Editing a minibinder against an archaeal DHHA1 domain-containing protein

The starting design is an 84-residue minibinder that lays its third strand alongside a strand of the target, a DHHA1 domain-containing protein from Archaea.

Target sequence: MVRYLHPELPFICVNESEGILKVSARGTRELVSKGLDLSFALREAAGAVSGNGGGHNVASGASIPLGSTEEFLSIADRIIGEQLRKNASGKAK

Starting binder: MRVIFFRAKNFSEKDKELIRKRVLEIFKKVGIDNVEVIDFMGPGNYDISAEFVIKAIERHAEAIKEEVEKGAKLVIFFTPYPSN

Predicted structure:
């Protein structure tokens, strides 16, 4: 219901510069209130592909190696999904 | 520029085509006209309508334009509300 009334999707933009991928991630404060933490997600996902990431819970960045986009996305998506599922089903009370 | 809808491979072909058409229209309205491909990928079975995705993109269109102006060449949308 909440996502129907408030269409909220995080998004990630990637820019290739000087042999690396620069990542910018954006969410919304509504997603943060439901458990989104982009700083944690990008730090973990970037670290897993030998990059670096972090920032704020609503907006974060990362630097990751060329060729690592799909692995990075898979990890970030899993973490973000866990953040929102735990908050929606396990922590509402 | 490449646009990816992650955790979206399970949309029907009709819904994927609707999303493609509407995303191109929305991006063109804000001045993004360099989309080369729109992909639907990633695991999962999200219970999110095509209309929900399109509305979310309309909401983000100006922010996406800002990132494209900074040089973004790949825009990824996550659909973080999995159906059970």
């Amino acid at each position: 219901m909440v996502r129907y009334l408030h269409p909220e999707l995080p998004f990630i933009c990637v820019n290739e510069s000087e042999g690396i991928l620069k990542v910018s991630a954006r969410g919304t404060r509504e997603l943060v209130s439901k458990g989104l933490d982009l700083s944690f997600a990008l730090r973990e996902a970037a670290g897993a592909v030998s990059g670096n990431g972090g920032g704020h819970n609503v907006a974060s960045g990362a630097s990751i190696p060329l060729g690592s986009t799909e692995e990075f996305l898979s990890i970030a998506d899993r973490i973000i999904g866990e953040q929102l599922r735990k908050n929606a089903s396990g922590k509402a009370k | 520029m490449r646009v990816i809808f992650f955790r979206a491979k399970n949309f029907s072909e009709k819904d994927k085509e609707l999303i493609r058409k509407r995303v191109l229209e929305i991006f063109k309205k804000v001045g993004i006209d360099n989309v080369e491909v729109i992909d639907f990928m990633g695991p999962g079975n999200y219970d999110i309508s095509a209309e929900f995705v399109i509305k979310a993109i309309e909401r983000h269109a100006e922010a996406i334009k800002e990132e494209v102006e900074k040089g973004a060449k790949l825009v990824i949308f996550f659909t973080p509300y999995p159906s059970n």

The binder's backbone from K73 to F78 hydrogen bonds to the target's V14, I12 and P10. On one side of this pairing, the binder's second helix covers the target's loop residues P7 and L9 and strand residues F11 and C13. On the other, binder F6, R7 and F78 meet the target helix carrying L73 and D77.

All structures and effects on binding here are computed, not measured. Each round edits the reference, meaning the best design so far, and is judged against it.

Following K55M, how does the binder compare with the reference? It is predicted to bind comparably. Lysine in the binder's second helix rests against target P7, and methionine does the same. The contact probably relies on the hydrocarbon portion of the side chain rather than the charge.

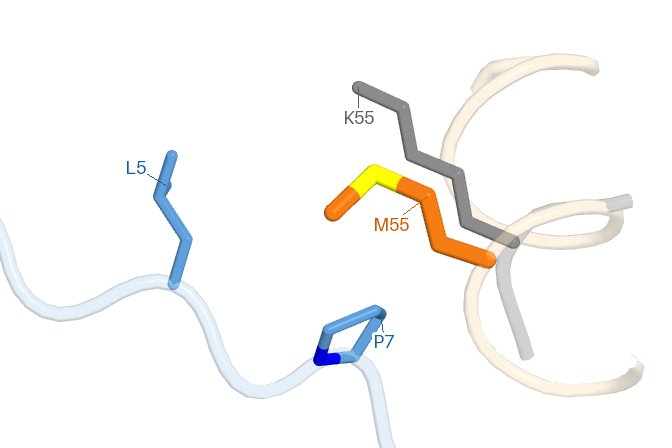
K55M near target L5 and P7, with the old side chain gray, the new one orange and target residues blue. In every panel, a dashed line is a polar contact in that particular model; some don't hold up in repeat predictions, and the text doesn't count them.

If you tried P82T, what would you anticipate? Essentially no change in predicted binding. Neither proline nor threonine at this spot in the binder's tail makes steady contact with the target.

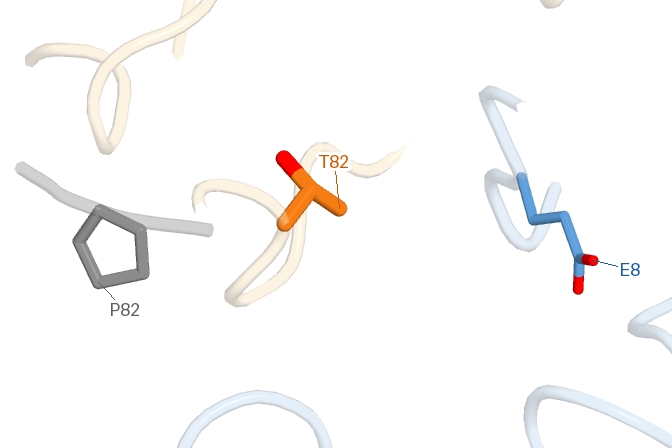
P82T near target E8, with the old binder laid onto the new pose.

Is F52L an improvement or a regression? Neither; it is modelled on par. In the second helix, phenylalanine lies against target P7 and L9, whereas leucine touches L5. Binder P80 also picks up target I80, so contacts shift with no evident net gain.

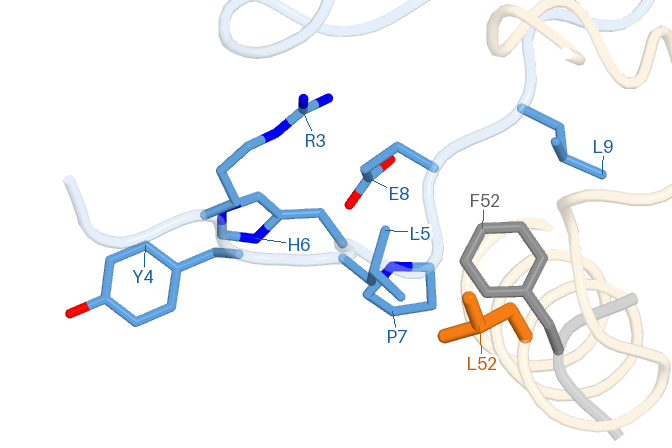
F52L beside the target stretch from R3 to L9.

What is the expected outcome of F78Y? Probably unchanged binding. Just past the third strand, tyrosine keeps phenylalanine's contacts with target I12, L73 and D77. It loses P10, including the backbone hydrogen bond, but bonds to the backbone of target L73, which may compensate.

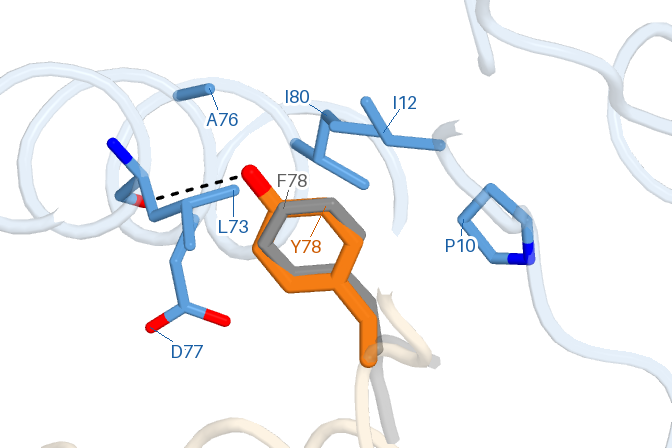
F78Y among target P10, I12, L73 and D77.

Would H60N make the binder better? Probably not; the prediction looks unchanged. Histidine in the second helix touches target F11 and hydrogen bonds to the backbone of L9. Asparagine keeps only the F11 contact, at no apparent cost.

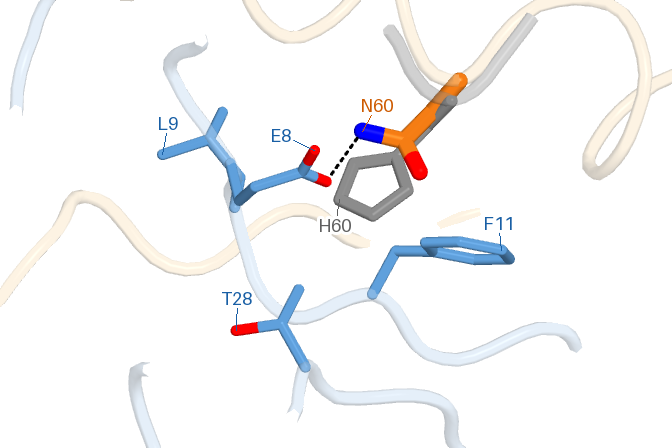
H60N with target E8, L9, F11 and T28.

With Y81E, how does the binder measure up? Computed binding is comparable. An aromatic ring in the tail gives way to a negative charge, but neither side chain engages the target consistently.

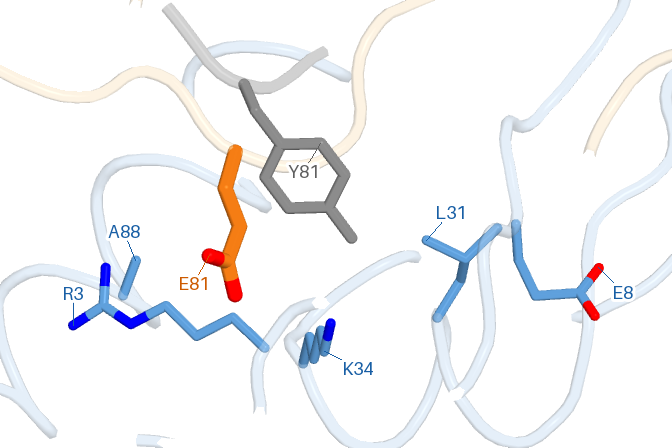
Y81E with target E8, L31 and K34.

What would you anticipate from F77K? A large decline in predicted binding. Phenylalanine on the third strand sits against target F11, while with lysine the binder finds no reliable placement at all. There are no new contacts to interpret, but a charge is plausibly a poor substitute for a ring in this nonpolar spot.

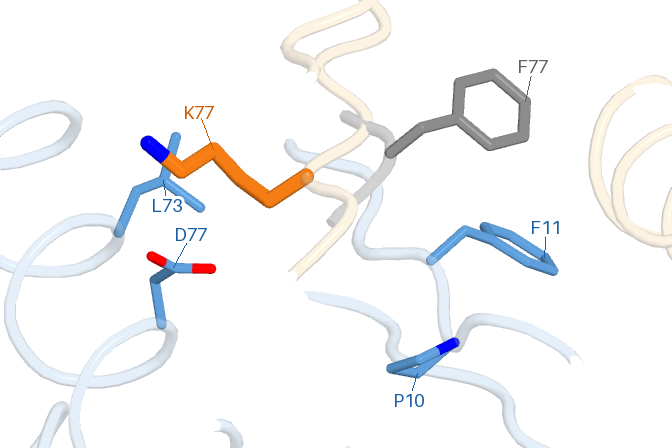
F77K with target P10, F11, L73 and D77.

Is F52Y a step forward or back? Neither, by the prediction. Tyrosine retains target P7, gives up L9 and hydrogen bonds to the backbone of E8. Taken with leucine, this suggests that binder position 52 accepts various bulky side chains.

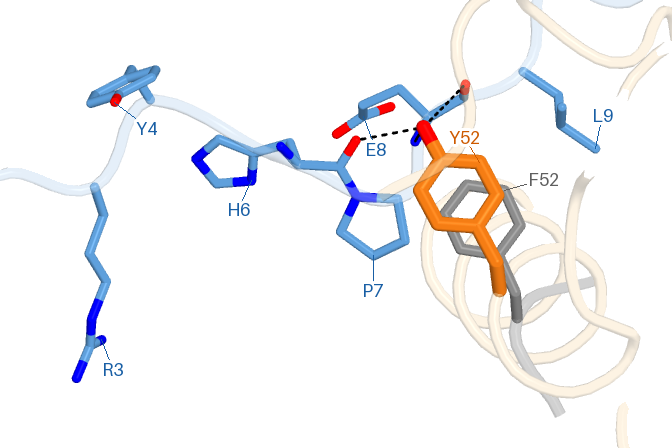
F52Y beside target H6, P7, E8 and L9.

What should we expect of I48V? Binding is predicted to stay level. The edit trims a carbon from a binder loop residue that has no lasting target contact before or after.

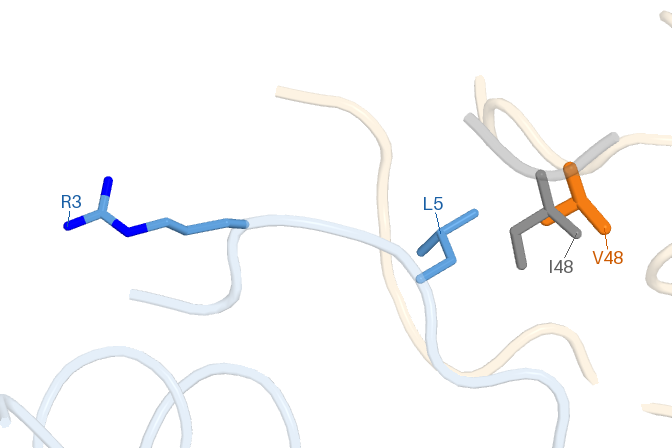
I48V with target R3 and L5.

Would V53A help? Probably not; modelled binding is about the same. Valine in the second helix only grazes target L9, and alanine has no steady contact. Binder A56 also loses target P7, without a noticeable penalty.

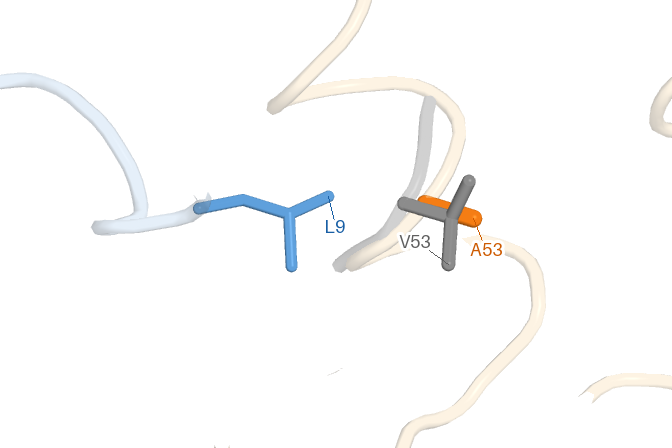
V53A near target L9.

Following L74I, how does the binder fare? It is expected to bind comparably. Both isomers on the third strand touch target V14 and preserve the backbone bond to it. A new hydrogen bond from binder Y81 to target K34 brings no clear benefit.

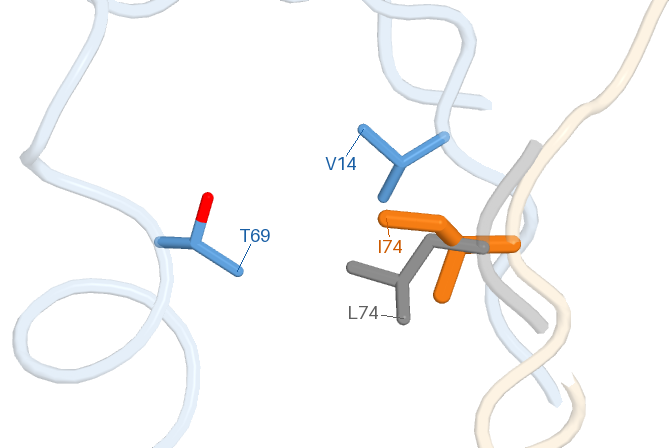
L74I with target V14 and T69.

If you tried K73L, what would happen? Predicted binding declines. Lysine and leucine at the start of the third strand make the same backbone bond to target V14, so the contacts do not explain the loss.

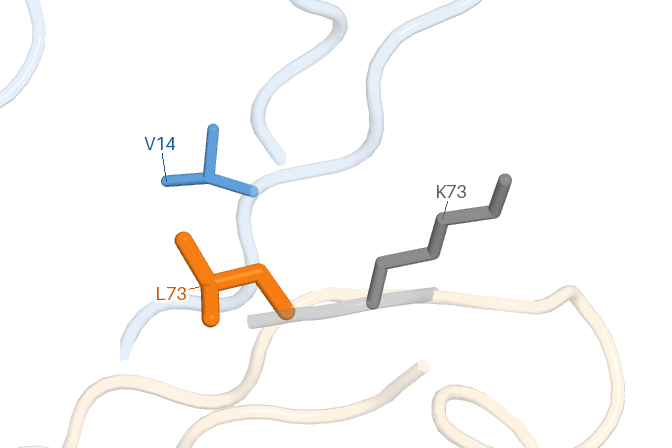
K73L beside target V14.

Is H60Q an improvement or a regression? A large predicted improvement, and it becomes the reference. Glutamine keeps histidine's hydrogen bond to the backbone of target L9 and lies against E8 instead of F11. Elsewhere, binder E67 gains target R26, while binder A63 loses F11.

Asparagine offers the same amide on a shorter arm, yet it missed L9 and gained nothing. Glutamine's reach and flexibility may let it hold the bond while fitting the target loop better than histidine does.

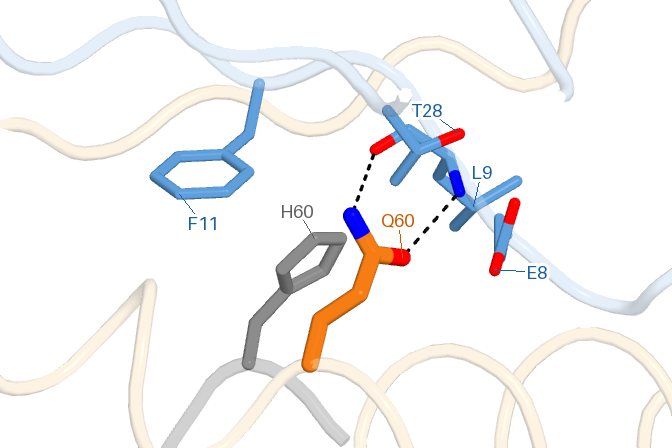
H60Q with target E8, L9, F11 and T28.

What is the expected outcome of V53I, now with Q60 in place? Probably unchanged binding. Isoleucine turns valine's glancing touch on target L9 into a proper contact. Since neither shrinking nor enlarging this side chain matters much, the position seems peripheral.

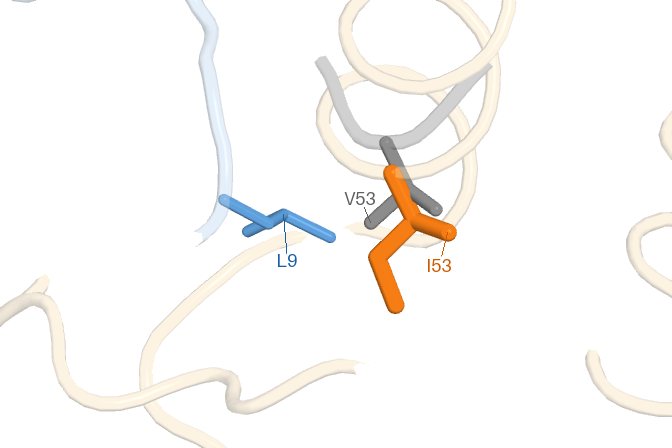
V53I near target L9.

Would F6R make the binder better? Probably not; it is computed to be on par. Phenylalanine on the first strand leans on target L73 and D77, whereas arginine forms a salt bridge with D77. Binder R7 also ceases to sit near the like-charged target R85. The electrostatic gains may simply offset the lost packing.

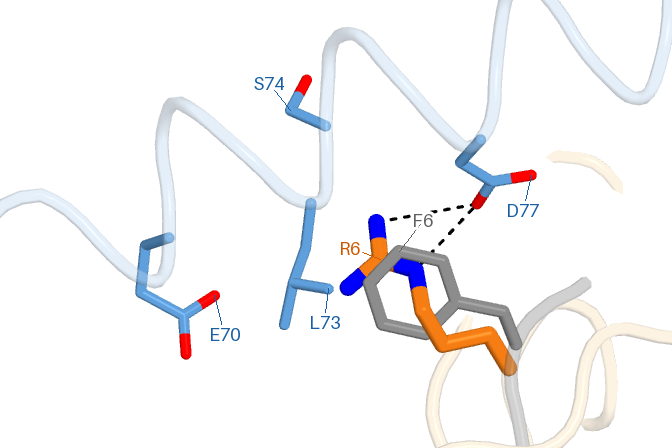
F6R with target E70, L73, S74 and D77.

Following I64Q, how does the binder compare? It is predicted to bind far worse. Both side chains reach from the second helix to target F11. Binder Q60, A63 and F78 gain contacts with target L9, F11 and A76 respectively, while binder E67 loses R26 and binder R7 moves off R85. The likely trouble is a polar amide against F11, where isoleucine supplies a greasy surface.

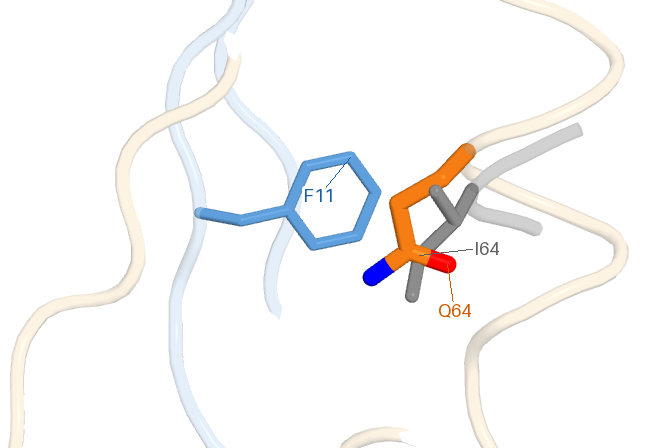
I64Q against target F11.

What would you anticipate from F77M? A decline in modelled binding. Methionine keeps phenylalanine's contact with target F11 and adds L9, and binder A63 regains F11, so lost contacts are not the explanation. With lysine also faring badly here, the position seems to want a rigid aromatic ring, which a flexible nonpolar chain only partly replaces.

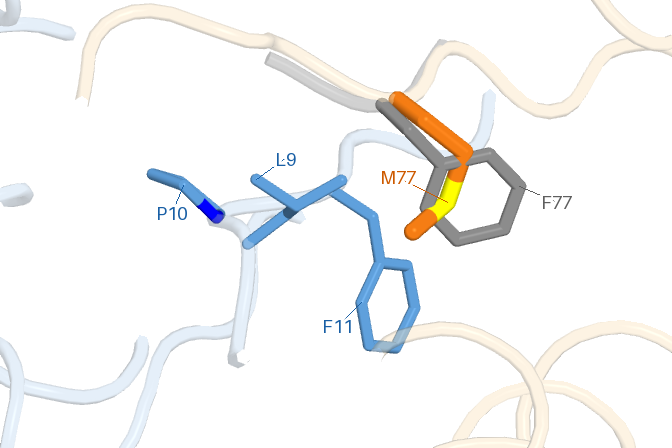
F77M with target L9, P10 and F11.

Is T79N a gain or a loss? A predicted gain, and the new reference carries both Q60 and N79. In the loop after the third strand, threonine just brushes target L9, and asparagine just brushes L84. The clearer changes lie elsewhere: binder P82 settles against target G81 and L84, and binder Q60 against L9. The benefit may be indirect, through a repositioned tail.

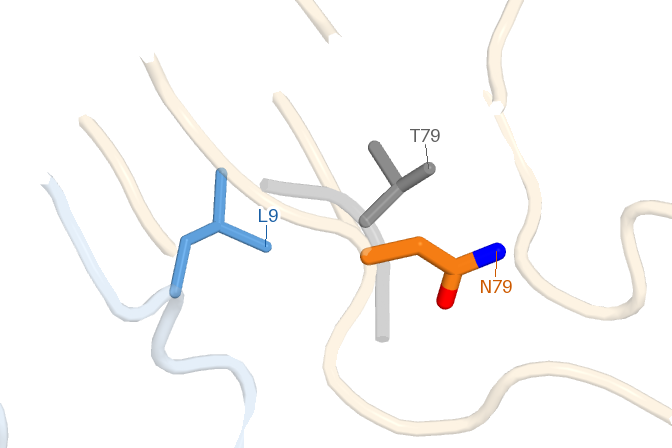
T79N near target L9.

What is the expected outcome of R59Y? Greatly diminished binding, in the prediction. Arginine in the second helix lies along target P7, hydrogen bonds to its backbone and forms a salt bridge with E8. Tyrosine gives up all of this for a contact with H6. Binder P80 gains target P10 and L31, but binder F78 loses packing with P10 and I80, and binder P82 loses G81. The target loop appears to suit a long, positively charged hydrogen bond donor.

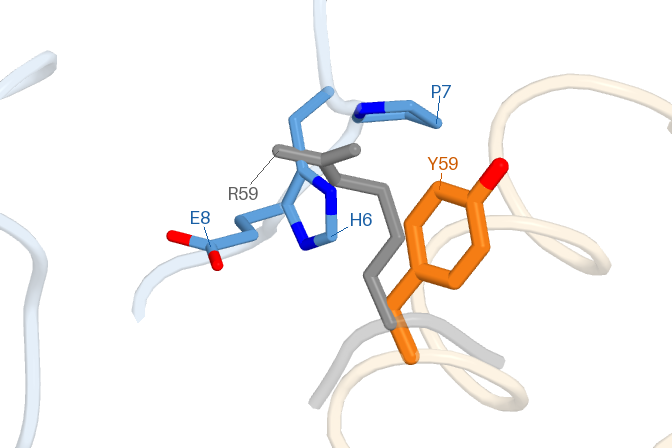
R59Y with target H6, P7 and E8.

The best design overall carries H60Q and T79N. It has a confidently modelled interface and is predicted to bind far better than the start.

Final binder: MRVIFFRAKNFSEKDKELIRKRVLEIFKKVGIDNVEVIDFMGPGNYDISAEFVIKAIERQAEAIKEEVEKGAKLVIFFNPYPSN

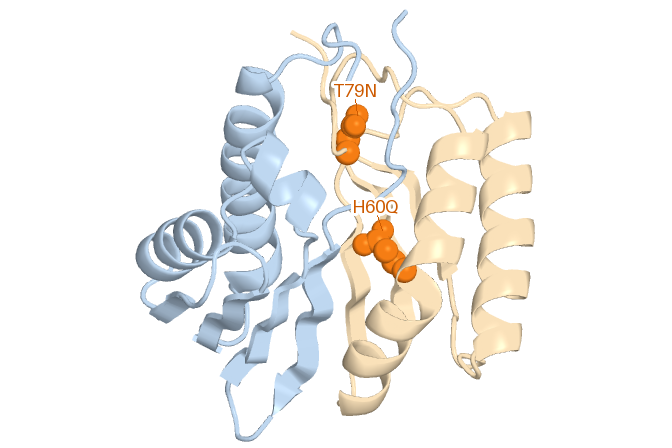
The final complex, with the target pale blue, the binder pale orange and the side chains that differ from the start as orange spheres.

So what does this target want? The predictions favor a binder strand paired with the target backbone from P10 to V14, and nonpolar cover for target F11: isoleucine at binder position 64 and phenylalanine at 77. At the target's P7 to L9 loop they favor long polar side chains, with arginine at 59 reaching the P7 backbone and the E8 charge, and glutamine at 60 reaching the L9 backbone. They also favor asparagine at 79 and lysine over leucine at 73, for less certain reasons. Binder R7 with target D77, and binder E66 and E67 with target R26, form salt bridges in the final model, though no edit tests them.

Either phenylalanine or tyrosine serves at binder position 78, and positions 6, 48, 52, 53, 55, 74, 81 and 82 tolerate the edits tried. The predictions argue against putting an amide at 64 or a charge at 77 next to target F11, swapping the ring at 77 for a flexible chain, and trading the polar contacts of R59 for aromatic bulk.